# Editing a nanobody against Mycoplasma pneumoniae translation initiation factor IF-1

Target, IF-1: MQPKFNNQAKQDKLVLTGKILEIIHGDKFRVLLENNVEVDAHLAGKMRMRRLRILPGDLVEVEFSPYDLKLGRIIGRK

Starting binder, a 122-residue nanobody (VHH): EVQVVESGGGLVQPGGSLRLSCAASGFSFGFIIILKGWYRQAPGNQHERVAIIWNRRPMPYPDSVKGRFTISRDNAKNTGYLQMNSLKSEDTAVYYCATLFERGGGSSPIYWGQGTQVTVSS

Backbone model:
């Protein structure tokens, strides 16, 4: 039985740098993280509000919840 | 059936050390463990991330344990470890291990153990 993690009054987030490998569709991207793991990640709302274009080869910051490491959010471009 | 089991908890004096183990079993041939994580919950507190090792690379530790705790893994034994040095009373908690497998291009769910108690007391 897995432990229950309820309430998110405070969540410790993980942020890794990654390189955009390809645009999958819309605001979803394939990213090669600094730990050599490939993930799919979406633009965070803050990034969409900036209307920045994200292209293959760009360096980005990707945020993960430590309780769901499959769901990355791009929160910055370097 | 996938099972994750923690061991190595116990009672220790402040300044002491413990090594926790996290063994995974019951998974199909071809599954690769890509992540081990340690989390803890003390009475009255929310769960806290303690350490994550992702594809053989430890992630930055929270300030509460940085310099005192070290995560590692032994892929041949499908086992993760948490070395805890210079233990403090604030480290008293139930420690849980999480294991994530990769199945050839995708991640499976995170598997959790039942927890092991660590008590640091004079």

The site considered on IF-1 lay mostly on strands and loops. The strands supplied the hydrophobic Leu14, Leu16, Leu33, Val37, Val39 and Phe64, along with the charged Arg30, Glu38 and Asp40. Loop residues included Asp12, Glu34, Asn35 and the stretch from Pro66 to Lys70. Numbering is sequential along each chain and follows no antibody scheme.

All structures and binding effects here were model predictions, and experiments might show something different. The starting design could not be placed on the target with confidence. Each candidate was made from the best design so far and compared with it.

Candidate 1. With Trp54 to Tyr, Arg57 to His and Met59 to Tyr, all in the binder's CDR2 loop, predicted binding was as poor as in the starting design. Neither design had a reliable placement on IF-1, so there were no contacts to explain the result. The edits were dropped.

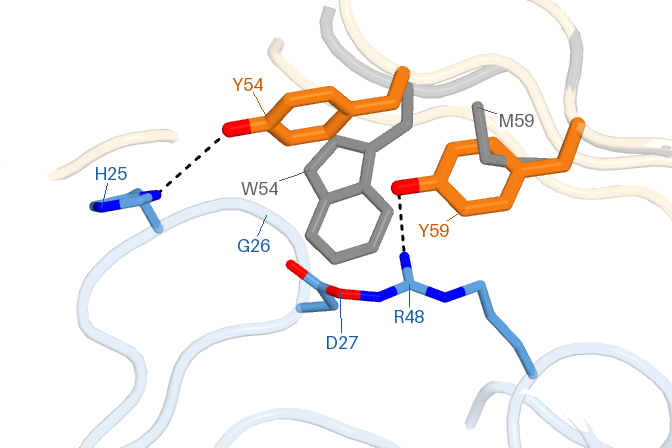
Trp54 to Tyr and Met59 to Tyr near target His25, Gly26, Asp27 and Arg48, with the old binder laid onto the new pose, old side chains in gray, new ones in orange and target residues in blue. The close-ups each come from a single predicted structure, whose polar contacts are dashed; the text goes by what most predictions agree on, which may be fewer bonds.

Candidate 2. Asn55 to Gly, in CDR2, was predicted to strengthen binding greatly. The previously unplaced binder took up a defined position, in which Gly55 only grazed target Asn35 and Val37. Glycine has no side chain and allows backbone shapes that are costly for other residues, so it probably helped by letting the loop settle against the target. The edit was carried forward.

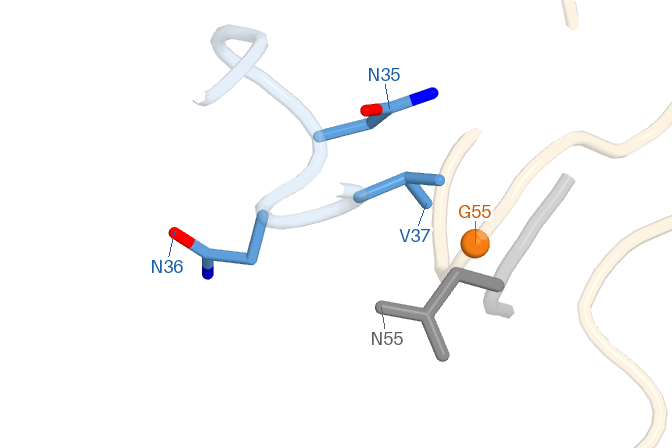
Asn55 to Gly, with target Asn35, Asn36 and Val37.

Candidate 3. The edits were Met59 to Thr in CDR2 and Gly106 to Ser in CDR3, and the binder's modelled hold became looser. Met59 had rested against target Leu14 and Leu16, and Gly106 had brushed target Lys70; afterwards the binder's position was uncertain. The shorter, more polar threonine may have covered the leucines poorly, although the serine could also have been responsible. Neither edit was kept.

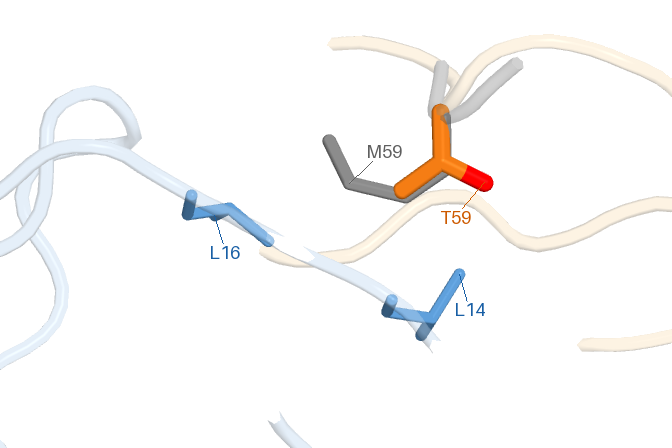
Met59 to Thr, with target Leu14 and Leu16.

Candidate 4. The computed outcome for Phe29 to Ser in CDR1, with Trp54 to Met and Arg57 to Val in CDR2, was a loss in binding. Phe29 had made no lasting contact, but Trp54 had lain against target Leu14, Leu16, Leu33, Phe64 and Leu69, with its backbone hydrogen-bonded to target Asn35. Arg57 had formed a salt bridge with target Glu34. The edited binder had no dependable placement, plausibly because it gave up both a broad aromatic surface and a charge pair. It was set aside.

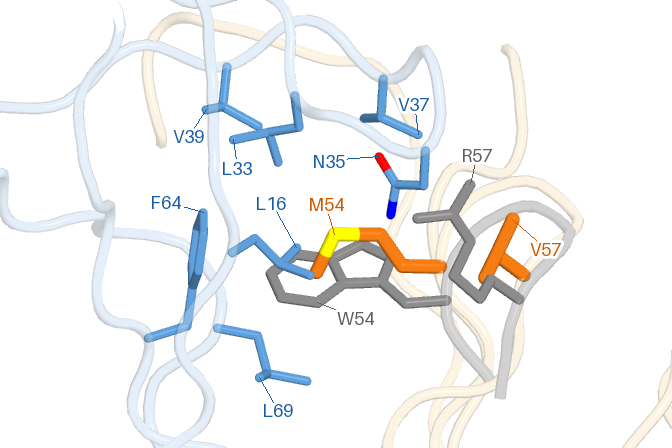
Trp54 to Met and Arg57 to Val, with target residues including Leu16, Leu33, Phe64 and Leu69.

Candidate 5. The expected effect of Leu35 to Ala in CDR1, together with Trp54 to Met in CDR2, was much weaker binding. Binder Leu35 had contacted target Leu69, which also belonged to the hydrophobic patch under Trp54, and the new design could not be positioned reliably. Methionine at binder position 54 was shared with candidate 4, suggesting that a flexible chain was a poor substitute for the ring, though neither candidate isolated it. The best design so far was unchanged.

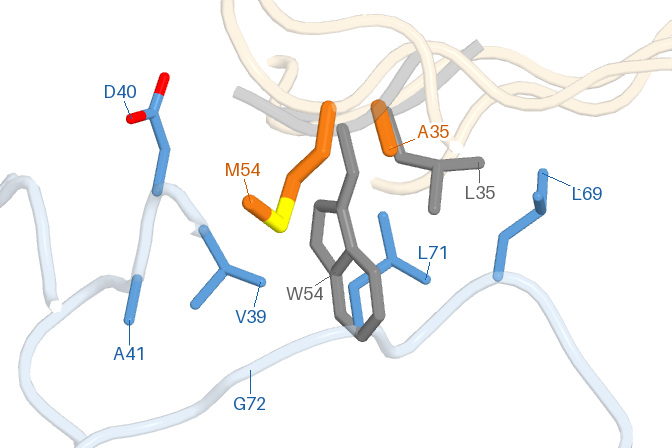
Trp54 to Met and Leu35 to Ala, with the old binder laid onto the new pose, near target Val39, Asp40, Ala41, Leu69, Leu71 and Gly72.

Candidate 6. In the variant with Leu35 to Ala in CDR1 and Ile110 to Gln in CDR3, predicted binding was stronger than in the best design so far. Binder Ala35 kept only a light contact with target Leu69. Ile110 had made no persistent contact, whereas the amide of Gln110 hydrogen-bonded to the backbone of target Tyr67. In the binder's framework, His47 replaced Arg49 in packing against that tyrosine and formed hydrogen bonds to it and to the backbone of target Asn6. Either the new polar group or the room freed by alanine could have helped, and both edits were carried forward.

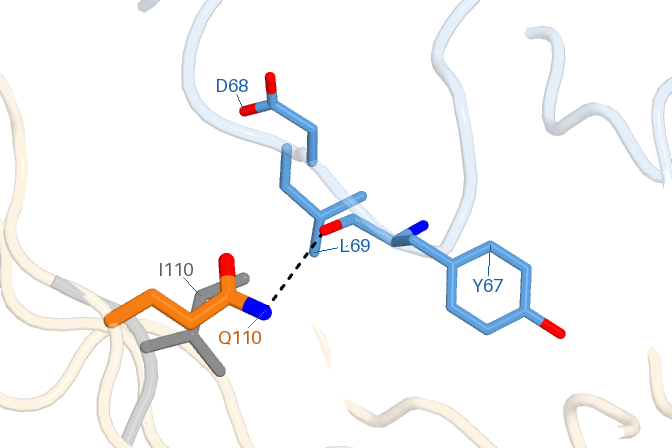
Ile110 to Gln, with target Tyr67, Asp68 and Leu69.

Candidate 7. Trp54 to Phe in CDR2, with Leu100 to Val and Glu102 to Arg in CDR3, was predicted to strengthen binding. Phe54 no longer reached target Leu69 but still covered target Leu16, Leu33 and Phe64 and kept its backbone bond to Asn35. Val100 met target Leu69 as the leucine had. Where Glu102 had no stable partner, Arg102 lay along target Glu38 and Val39 and formed a salt bridge with Asp40. A positive charge plausibly suited this acidic stretch despite the nearby target Arg30, but no edit could be credited alone. All three were carried forward.

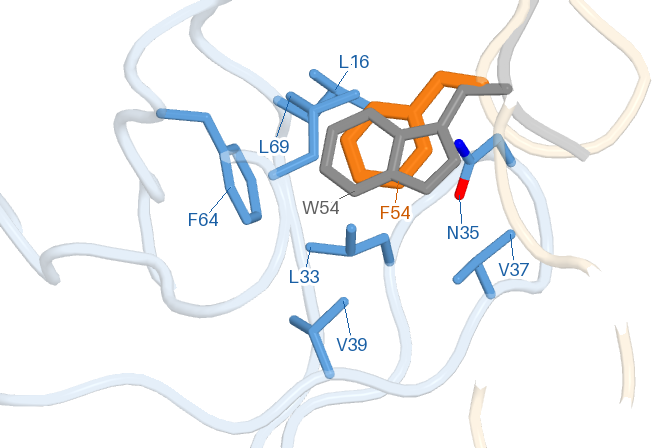
Trp54 to Phe, with target residues including Leu16, Leu33, Asn35, Phe64 and Leu69.

Candidate 8. The edit was Gly55 to Trp in CDR2, and the modelled hold became far looser. The indole pressed against target Val37, which glycine had only skimmed, but neighbouring binder Phe54 lost its contact with target Leu33 and its backbone bond to target Asn35. The added bulk appeared to displace the loop, costing more than the new contact returned. Gly55 was retained.

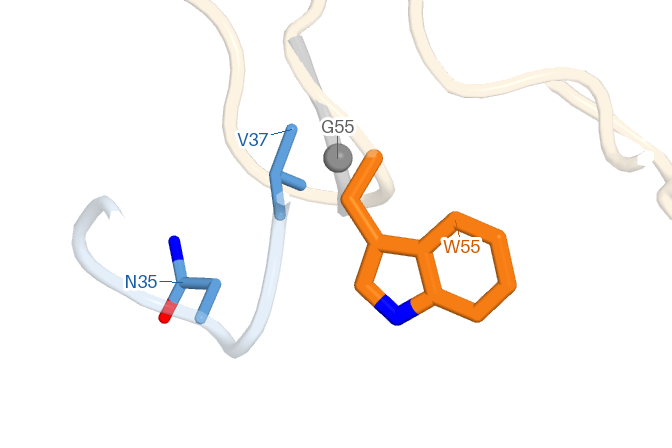
Gly55 to Trp, with target Asn35 and Val37.

Candidate 9. Relative to the best design so far, the predicted outcome for Gly55 to Val and Met59 to Val in CDR2, with Gly106 to Tyr in CDR3, was a large loss. Val55 sat against target Val37, Val59 preserved the contact with target Leu14, and Tyr106 only brushed target Arg30 and Asp40. Binder Phe54 again lost target Leu33, and binder Ile52 lost target Leu14. The resemblance to candidate 8 pointed to position 55 without excluding the other edits, and none was kept.

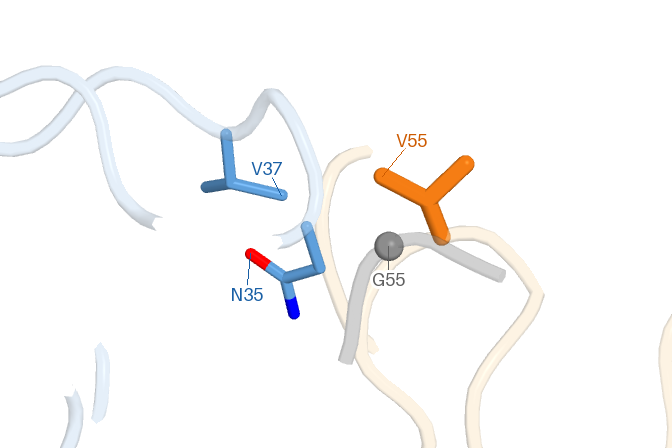
Gly55 to Val, with target Asn35 and Val37.

Candidate 10. After Met59 to Gln in CDR2 and Pro109 to Ser in CDR3, binding was expected to be about the same. Gln59 lay against target Leu14 as methionine had, perhaps because the side chains are similar in length. Ser109 made a faint contact with target Lys70, where proline had made no regular one. Elsewhere, the binder's framework gained contacts with target Met1 and Phe5, while binder Arg57 lost its salt bridge to target Glu34. These shifts may have cancelled, and the edits were not adopted.

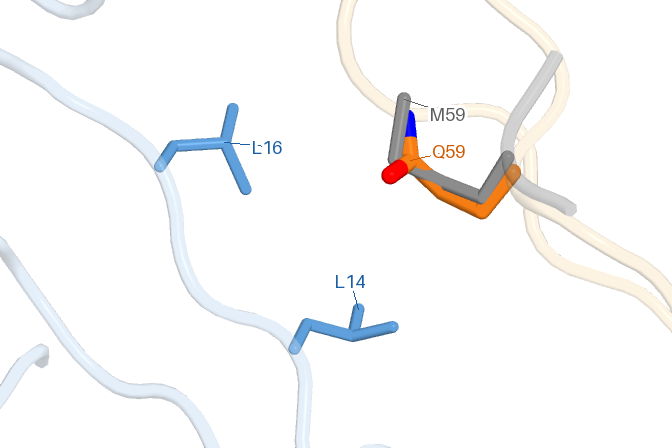
Met59 to Gln, with target Leu14 and Leu16.

Candidate 11. With Phe54 to Leu in CDR2, computed binding was weaker than in the best design so far. Leu54 kept the contact with target Leu16 and the backbone bond to target Asn35, but did not reach target Leu33 or Phe64. Binder Arg102 gained a salt bridge with target Glu38, which evidently did not compensate. Hydrophobicity alone seemed insufficient on a patch that the flat ring had spanned, and Phe54 was retained.

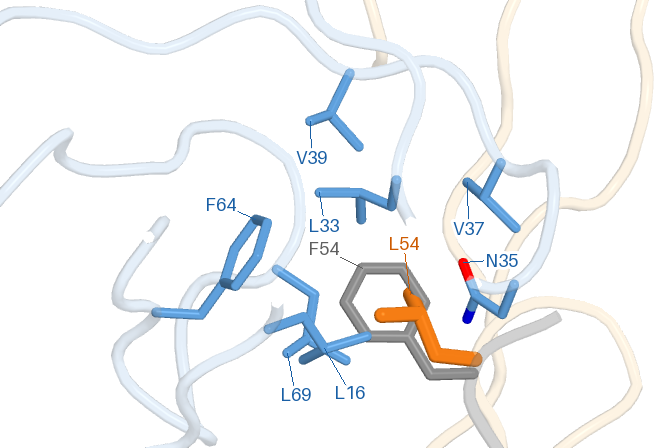
Phe54 to Leu, with target residues including Leu16, Leu33, Asn35 and Phe64.

Candidate 12. Gly55 to Thr, in CDR2, was predicted to weaken binding greatly. Threonine made fuller contact with target Asn35 and Val37, while binder Met59 shifted from target Leu14 to Leu16 and binder Arg102 lost target Val39. Even a small polar side chain thus fared poorly, supporting the inference that this position needed glycine's minimal size or backbone freedom. The edit was dropped.

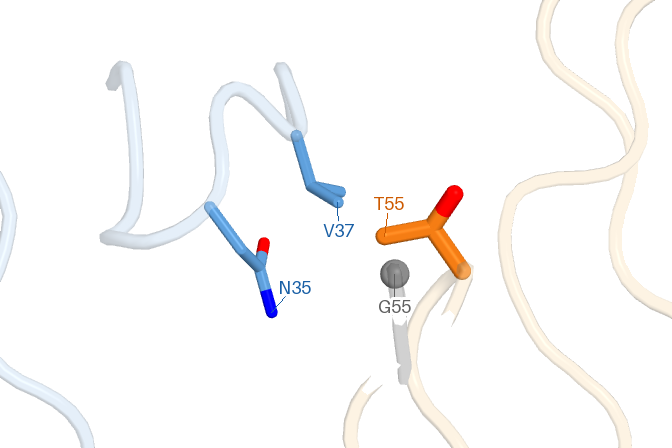
Gly55 to Thr, with target Asn35 and Val37.

Candidate 13. Ala35 to Leu restored the starting residue in CDR1, and the predicted hold became much looser. Leucine engaged target Leu69 more fully than alanine had, but binder Ile52 lost its own contact with that residue. Binder Tyr39 also stopped resting on target Pro66, and binder Arg49 lost its backbone bond to target Tyr67. The larger side chain probably propped this target loop away from the binder. This single edit showed that Ala35 mattered in its own right in this design, and it was retained.

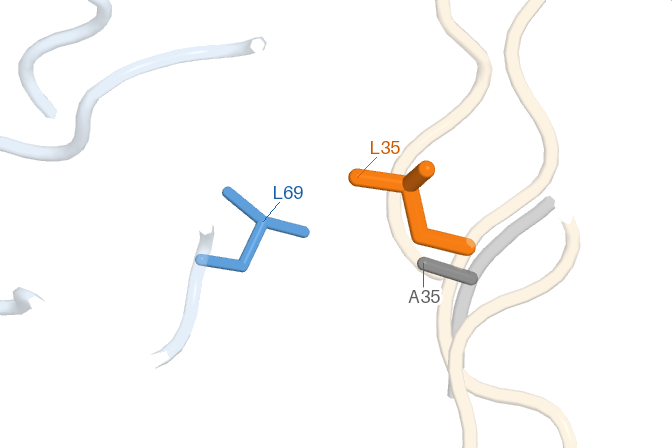
Ala35 to Leu, with target Leu69.

Candidate 14. The modelled outcome for Ala35 to Val in CDR1, Phe54 to Gln in CDR2 and Arg102 to Tyr in CDR3 was a large loss in binding. No trustworthy placement remained. The edits added bulk beside target Leu69, replaced the ring on the hydrophobic patch with a polar amide, and removed the charge paired with target Asp40. Any of these could have contributed, and all were discarded.

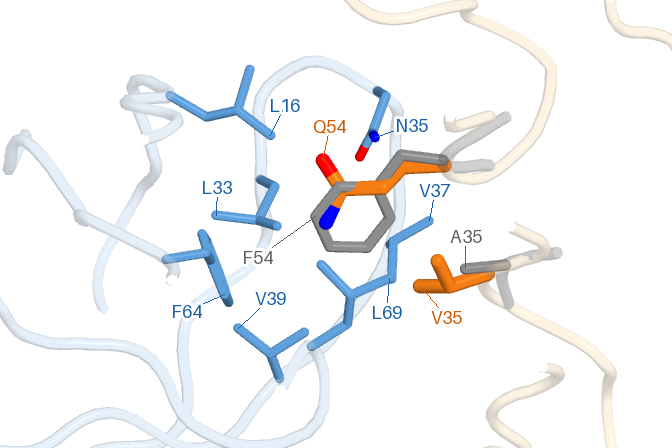
Phe54 to Gln and Ala35 to Val, with target residues including Leu16, Leu33, Phe64 and Leu69.

Candidate 15. The expected effect of Phe54 to Val in CDR2, with Gly106 to Tyr in CDR3, was weaker binding. Val54 kept the backbone bond but lay against target Asn35 and Val37 in place of Leu16, Leu33 and Phe64. Tyr106 found no consistent partner, whereas glycine had grazed target Asp40. Leaving the hydrophobic patch was a plausible cause, as in candidate 11, although the tyrosine's share was unknown. Neither edit was kept.

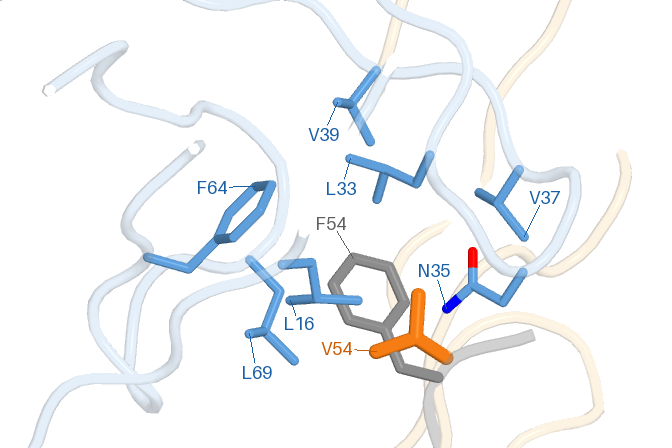
Phe54 to Val, with target residues including Leu16, Leu33, Asn35, Val37 and Phe64.

The best design overall was candidate 7, which carried Leu35 to Ala, Trp54 to Phe, Asn55 to Gly, Leu100 to Val, Glu102 to Arg and Ile110 to Gln. It was predicted to bind far better than the starting design, and its interface was modelled with moderate confidence.

Final sequence: EVQVVESGGGLVQPGGSLRLSCAASGFSFGFIIIAKGWYRQAPGNQHERVAIIFGRRPMPYPDSVKGRFTISRDNAKNTGYLQMNSLKSEDTAVYYCATVFRRGGGSSPQYWGQGTQVTVSS

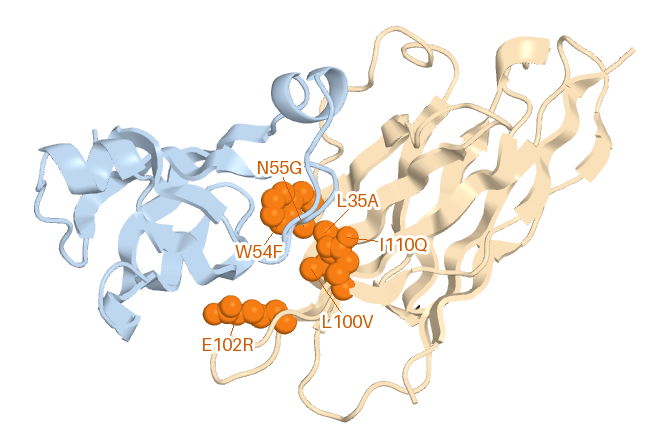
The whole final complex, with the target in pale blue, the binder in pale orange and the side chains that differ from the start as orange spheres.

Against this target, the predictions favored an aromatic ring at binder position 54, covering target Leu16, Leu33 and Phe64, followed by glycine at 55. Beside the target loop from Pro66 to Lys70, they favored alanine at binder position 35, apparently leaving room for binder Tyr39, Arg49 and Ile52 to engage that loop. Less certainly, because the edits came in groups, they favored arginine at 102 facing target Asp40, a hydrophobic residue at 100 on target Leu69, and glutamine at 110 bonding to the backbone of target Tyr67 and Leu69. Binder Arg57 paired with target Glu34, and binder Met59 covered target Leu14, a role that glutamine also seemed able to fill. The predictions argued against smaller, non-aromatic residues at binder position 54, any replacement of Gly55, and added bulk at 35. At the last two positions, larger side chains could make closer contact locally, but contacts elsewhere were lost and predicted binding fell.